Biochemist: The target is a DUF1508 domain-containing protein from Mycobacteriaceae: MRRPGLYVRQSENGDGEFWYVIKSPNGHILATSEMFPSRSNAKRAARAFIRLVAPVTVEFSYWAGPVPPLRAKGYRLVTERIR

The starting design is a 94-residue minibinder: SSDIELAFRVAEASAKQIKDENARKEVEEFLEELKENVNNLDAMLRIISHSMSVHKAEIKRLEKKGKDKKALKLYKLQFQIASNLKKVVESEKH

Co-folded model of the target and the binder:
Amino acid sequence: MRRPGLYVRQSENGDGEFWYVIKSPNGHILATSEMFPSRSNAKRAARAFIRLVAPVTVEFSYWAGPVPPLRAKGYRLVTERIR
Amino acid sequence: SSDIELAFRVAEASAKQIKDENARKEVEEFLEELKENVNNLDAMLRIISHSMSVHKAEIKRLEKKGKDKKALKLYKLQFQIASNLKKVVESEKH
């Protein structure tokens, strides 16, 4: 099965801080970003970083949902191919 | 490509974002040294471990002084790059 060459996982905490992590297909963390004030800023930064990486397909993902901090019902993994 | 190759590509991208020329060249040289040893995982691990030890010592020194936050940030980035590579290389041995 062909899968993306890299995964970008966008994370957040309860303090309004957002960051991203670059992961290999086998789950190794290859890079972790600084903190950003929004998901939009983190995603834009991740896209800029990915432009510097030699050609590889990339999936961007984050957990989305209405229920605060627990990964309970109503949360789902949102995914997008960004390259 | 293997996880090691992906790790190199990501580390090179991290280096390109380093604005300080000396720090950027240091990371680029570290990565080139590792690439020259890609067929000898034990040699790669020795190079990586030495780099981590040097950068960890500098981090501890700067944290104790409480100065040079830009330098501290750069040493932490270099340590993180090496640490991430170490985990990938260790995985390839097993």

Where do they meet?

Structural biologist: Binder helix 1 covers a hydrophobic patch including target L6, I22, L30, F49, L52 and V53, while helix 4 runs along target H28 to E34. All structures and binding changes here are computed predictions, not observations.

Biochemist: Binder S14 grazes target A31 and F49, while H55 and F79 make no steady contact. Do S14R, H55V and F79L improve complementarity?

Structural biologist: No, predicted binding worsens. R14 packs on target F49, but binder K73 loses its salt bridge to target E34. The other two positions stay off the interface, and blame can't be assigned.

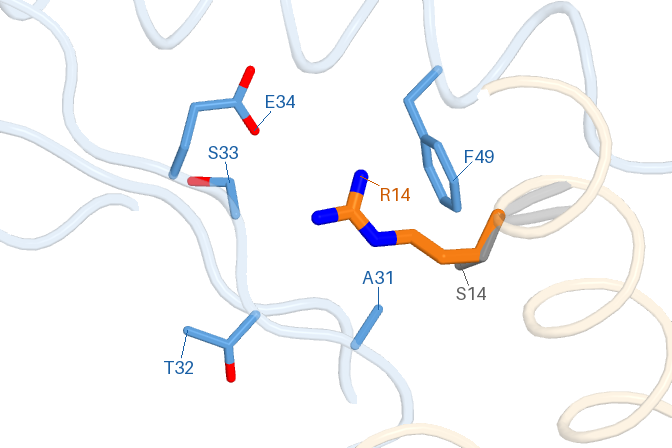
S14R near target A31, E34 and F49, with the old side chain gray, the new one orange and target residues blue. Throughout, dashed lines are the polar contacts of just the one model drawn; the text counts only contacts that most of the models share.

Biochemist: Binder Q17 rests on target F49 and L52. Does Q17R, together with S14Q, sacrifice binding strength?

Structural biologist: No, predicted strength improves, and this mutant becomes the current lead. Q14 packs on target A31 and F49, plausibly filling space serine leaves empty. R17 keeps glutamine's packing and replaces binder K73 as the partner of target E34. Either mutation could be responsible.

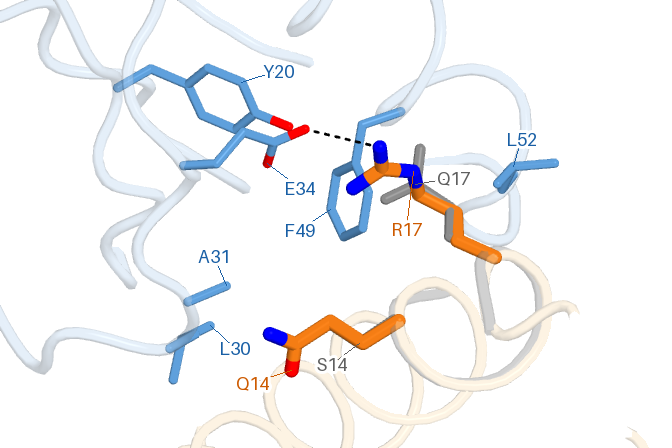
Q17R and S14Q beside target A31, E34, F49 and L52.

Biochemist: Binder A7 brushes target L30, V10 nestles among target L6, I22, L30 and F49, and Q14 touches target A31 and F49. Do A7V, V10I and Q14V make it stickier?

Structural biologist: No, it is predicted to be far less sticky. V7 packs on target L30 and I10 reaches target V53, but they come at a price: I10 leaves target L6, V14 leaves target A31, and binder Q80 loses its hydrogen bond to the target T32 backbone. Extra bulk may shift the helix.

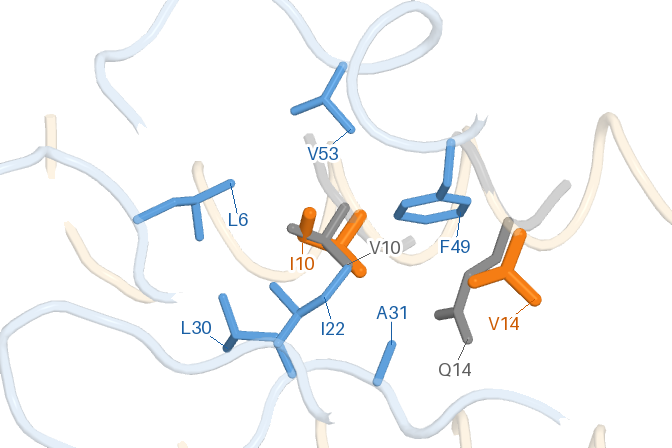
V10I and Q14V among target L6, I22, A31 and F49.

Biochemist: Binder A13 sits against target F49, L52 and V53, and S91 hydrogen-bonds to target H28. How does A13M with S91N compare with the current lead?

Structural biologist: It probably underperforms by a wide margin, with no reliable binding mode predicted. Methionine may not fit where alanine lies so close, though S91N could contribute.

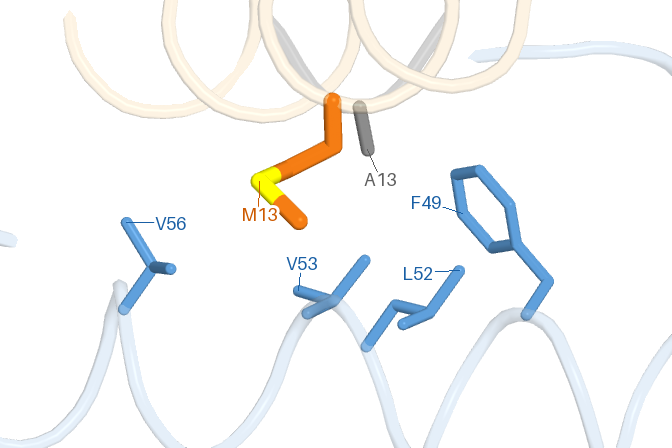
A13M facing target F49, L52 and V53.

Biochemist: Binder N84 packs on target L30 and hydrogen-bonds to its backbone. Does the N84Y, S91T mutant bind more tightly?

Structural biologist: No, modelled binding is weaker. T91 keeps the bond to target H28. Y84 spreads over target I29 to A31 and bonds to target T32, but gives up the backbone bond, which may matter more than added surface.

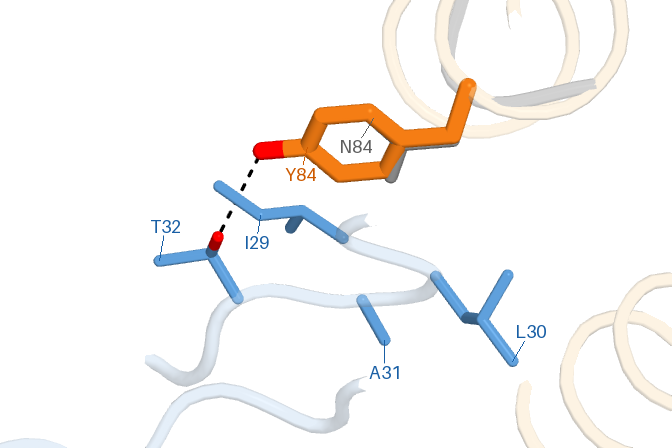
N84Y along target I29, L30, A31 and T32.

Biochemist: Binder K16 packs on target L52 and bonds to its backbone, and K87 skims target H28. Is K16Y with N84D and K87T a gain-of-binding mutant?

Structural biologist: No, it is predicted to lose binding. Y16 and D84 keep their packing but lose their backbone bonds, and T87 has no steady contact. Aspartate lacks asparagine's amide donor, a plausible cost. Binder Q80 also lets go of the target T32 backbone.

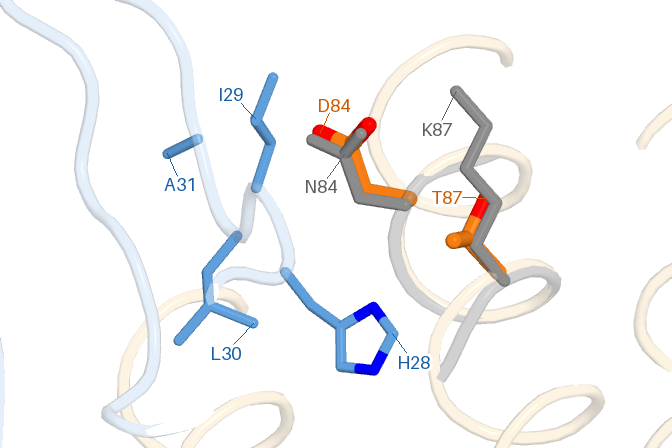
N84D and K87T near target H28, I29 and L30.

Biochemist: Binder D3 hydrogen-bonds to target S24 and N26, and binder L6 touches target L6 and P25. Do D3M and L6K improve the fit?

Structural biologist: No, predicted binding worsens sharply, and the binder finds no convincing placement. Removing a polar anchor while putting charge against nonpolar residues could explain it.

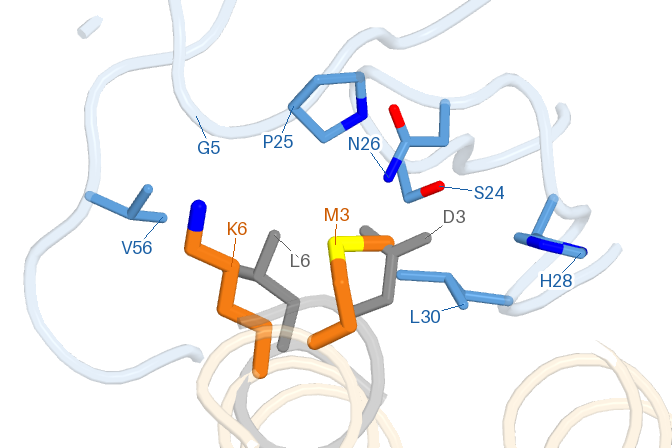
D3M and L6K, overlaid on the earlier design's pose, near target S24, P25 and N26.

Biochemist: Binder V10 sits in the hydrophobic patch, R17 pairs with target E34, and N84 holds the target L30 backbone. Do V10F, R17N and N84W cost strength?

Structural biologist: Yes, a great deal in the prediction, with no trustworthy complex. Two large rings may crowd the interface, and asparagine can't make the salt bridge.

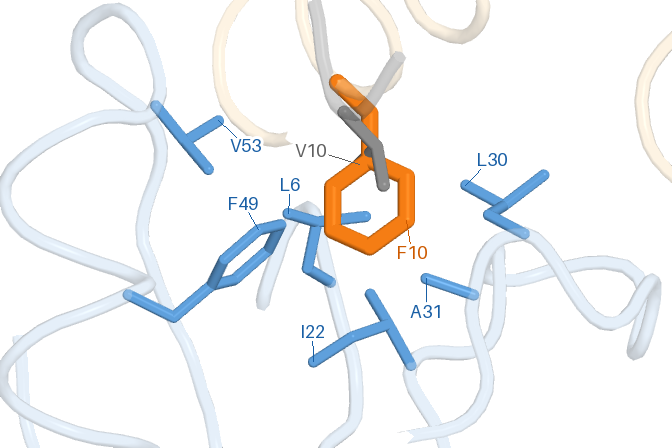
V10F, overlaid on the earlier design's pose, among target L6, I22, L30 and F49.

Biochemist: Is it stickier with V10F and N84V, leaving R17 alone?

Structural biologist: No, far less sticky by prediction, again without a dependable pose. So R17N isn't needed for such a drop. I suspect phenylalanine is too large, but valine at 84 also removes the hydrogen-bonding group.

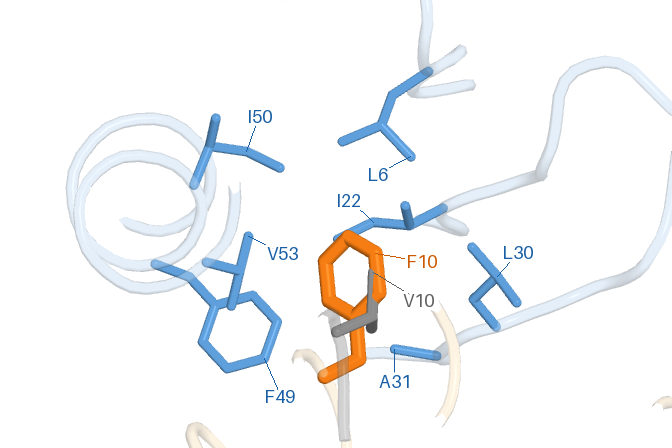
V10F against target I22, L30, F49 and V53.

Biochemist: How does K16A with K87E compare, given those lysines' contacts with target L52 and H28?

Structural biologist: It probably matches the current lead, which stays. A16 has no steady contact and E87 only grazes target H28, so both lysines look dispensable.

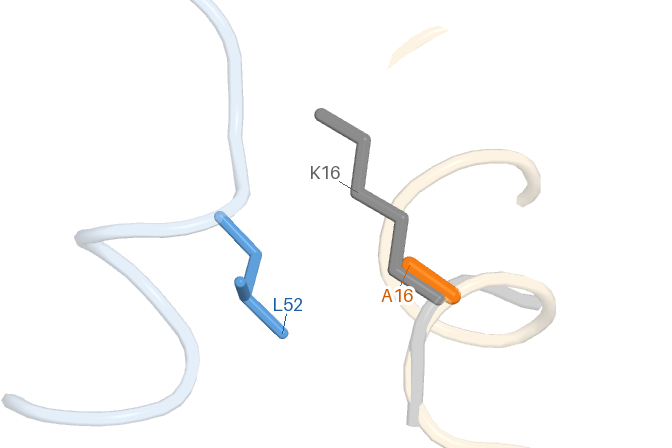
K16A beside target L52.

Biochemist: Binder D3 and L6 sit by the target's S24 to N26 loop. Do D3Y and L6Y tighten binding?

Structural biologist: No, computed binding is weaker. Y3 packs on target P25 and N26, and Y6 on target G5, P25 and V56. That packing apparently doesn't repay the loss of aspartate's hydrogen bonds and leucine's contact with target L6.

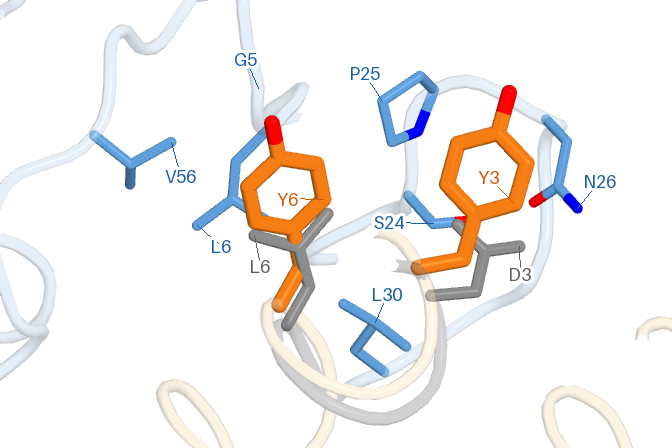
L6Y and D3Y around target G5, P25, N26 and V56.

Biochemist: Binder Q14 and R17 both touch target F49. Does swapping them, Q14R with R17Q, gain binding?

Structural biologist: No, the model has it losing binding. Both positions keep their packing, but the salt bridge to target E34 and binder Q80's backbone bond disappear. Both mutants carrying R14 fall behind, so arginine may suit that spot poorly.

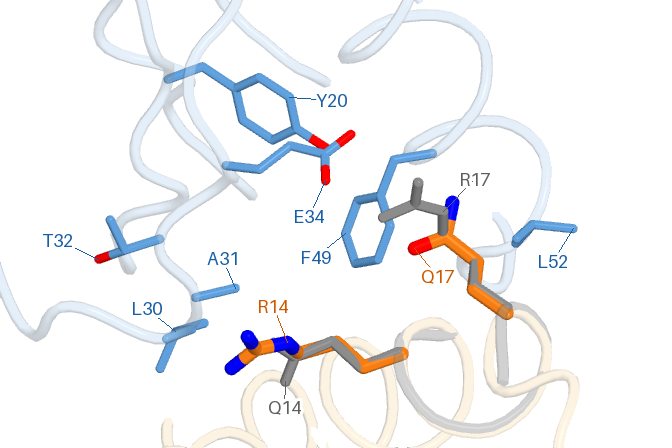
Q14R and R17Q near target A31, E34, F49 and L52.

Biochemist: Binder A13 faces the hydrophobic patch, V88 packs on target H28, and K87 brushes it. Do A13V, K87R and V88P improve complementarity?

Structural biologist: No, predicted binding is much worse, with no credible docked arrangement. Valine may crowd position 13, and proline probably disrupts helix 4.

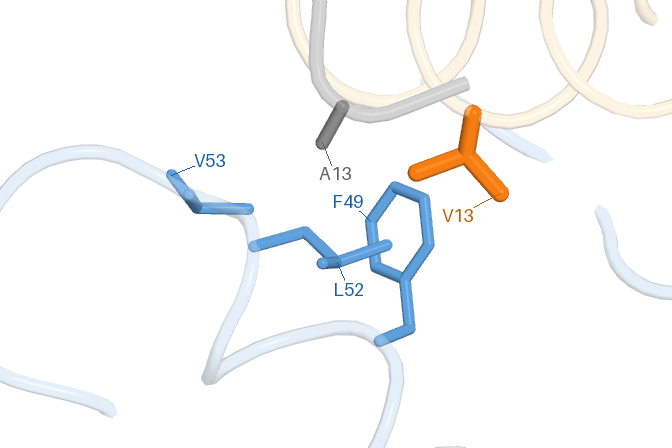
A13V, overlaid on the earlier design's pose, facing target F49, L52 and V53.

Biochemist: Binder D3 bonds to the target loop, Q14 covers target A31 and F49, and S91 bonds to target H28. Do D3L, Q14N and S91T sacrifice strength?

Structural biologist: Yes, predicted strength drops steeply. T91 keeps its bond, but L3 only skims the loop and the shorter N14 misses target A31. Binder L6 shifts, and R9 and K16 lose backbone bonds, suggesting helix 1 slips without its anchor.

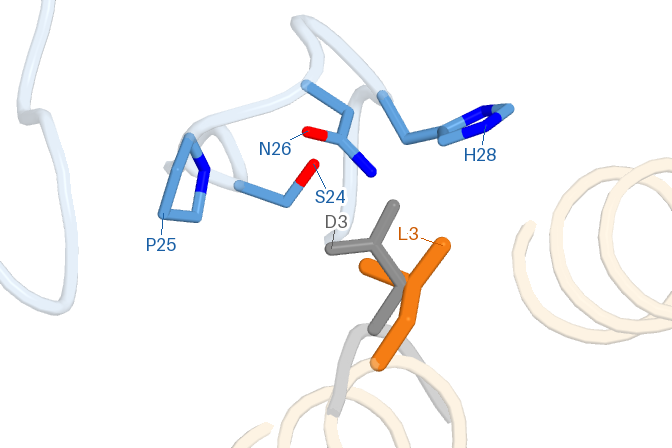
D3L beside target S24, N26 and H28.

Biochemist: Binder R9 touches target A54 and bonds to the target P55 backbone, R17 pairs with target E34, and N22 has no steady contact. Do R9L, R17M and N22K make it stickier?

Structural biologist: Yes, far stickier in the prediction, and this is now the current lead. L9 packs on target V53 and V56, M17 keeps the contacts with target F49 and L52, and binder K73 regains target E34. K22 stays off the interface. Nonpolar side chains probably suit this patch better, though no mutation is isolated.

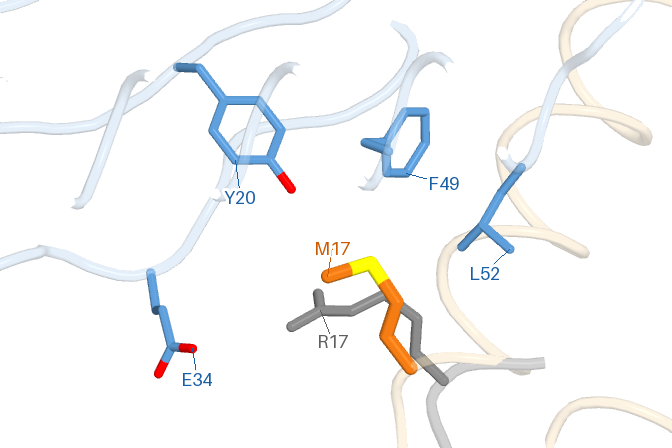
R17M near target E34, F49 and L52.

Biochemist: Binder A7 barely reaches target L30, while V10 is surrounded by the patch. How do A7M and V10W compare?

Structural biologist: They probably underperform badly, and no clear pose emerges. Every mutant that enlarges position 10 falls far behind, suggesting limited room, although each carries other mutations.

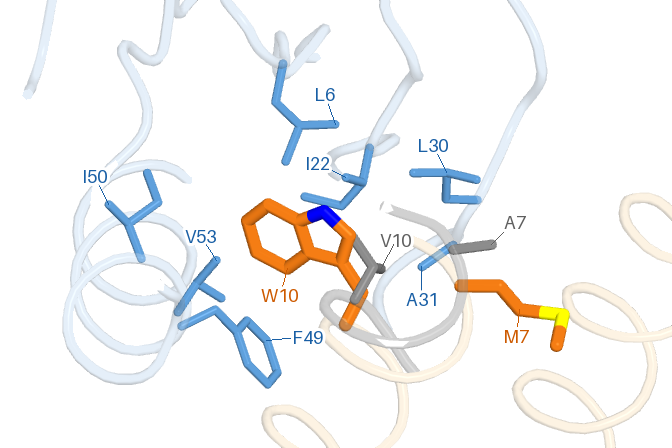
V10W and A7M by target L6, I22, L30 and F49.

Biochemist: Binder L9 lies on target V53 and V56, and S91 now just grazes target H28. Does L9R with S91E bind more tightly?

Structural biologist: No, predicted binding is much weaker. R9 returns to target A54 and the P55 backbone, and E91 packs on target H28. This supports leucine's nonpolar contact being valuable, but the glutamate could also hurt.

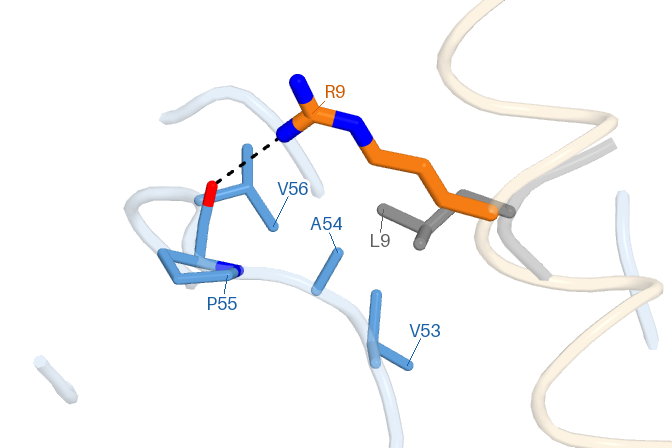
L9R beside target V53, A54, P55 and V56.

Biochemist: Binder Q80 packs on target T32 and bonds to its backbone, while K87 skims target H28. Do Q80S and K87S gain binding?

Structural biologist: No, a large loss is predicted. S87 still brushes target H28, but S80 makes no steady contact. Since position 87 tolerates glutamate, the likelier cause is serine being too short to reach the target strand.

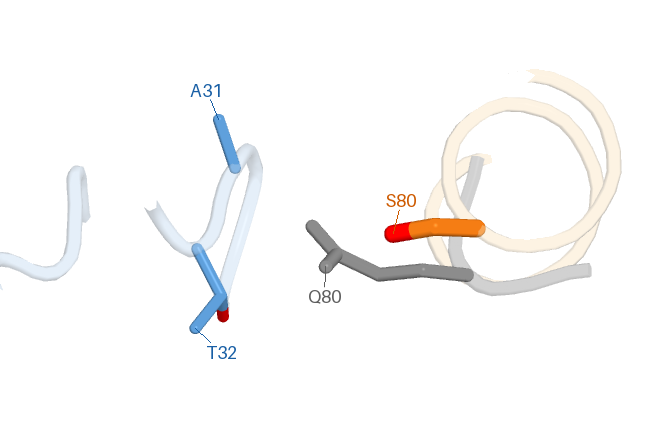
Q80S near target A31 and T32.

Biochemist: Which design comes out best?

Structural biologist: The one carrying R9L, S14Q, Q17M and N22K, predicted to bind far better than the start, with a confidently modelled interface: SSDIELAFLVAEAQAKMIKDEKARKEVEEFLEELKENVNNLDAMLRIISHSMSVHKAEIKRLEKKGKDKKALKLYKLQFQIASNLKKVVESEKH

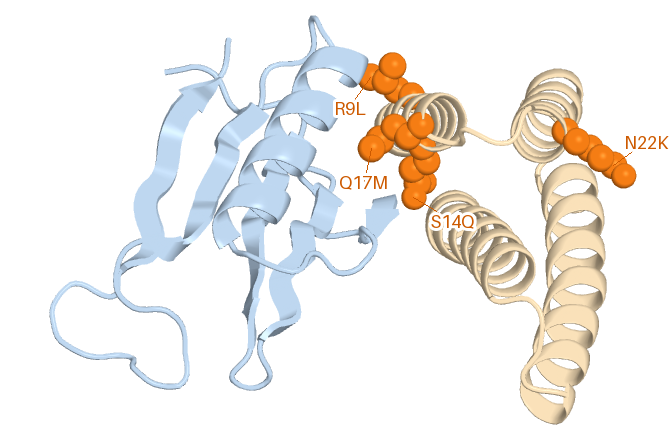
The final complex, with the target pale blue, the binder pale orange and side chains differing from the start as orange spheres.

Biochemist: So what does this target want from a binder?

Structural biologist: The predictions favor a close nonpolar fit along binder helix 1: leucines at 6 and 9, small V10 and A13, and methionine at 17, with Q14 reaching target A31 and F49. Around that, they favor polar anchors: binder D3 to target N26, Q80 and N84 to the backbone of target T32 and L30, and K73 to target E34. Binder V88 covers target H28, while 16 and 87 look more forgiving.

Because the mutations come in groups, individual preferences are inferences. The predictions argue against bulk at binder 10 or 13, arginine at 9 or 14, proline in helix 4, and trading the hydrogen bonds at 3, 80 or 84 for larger, shorter or greasier side chains.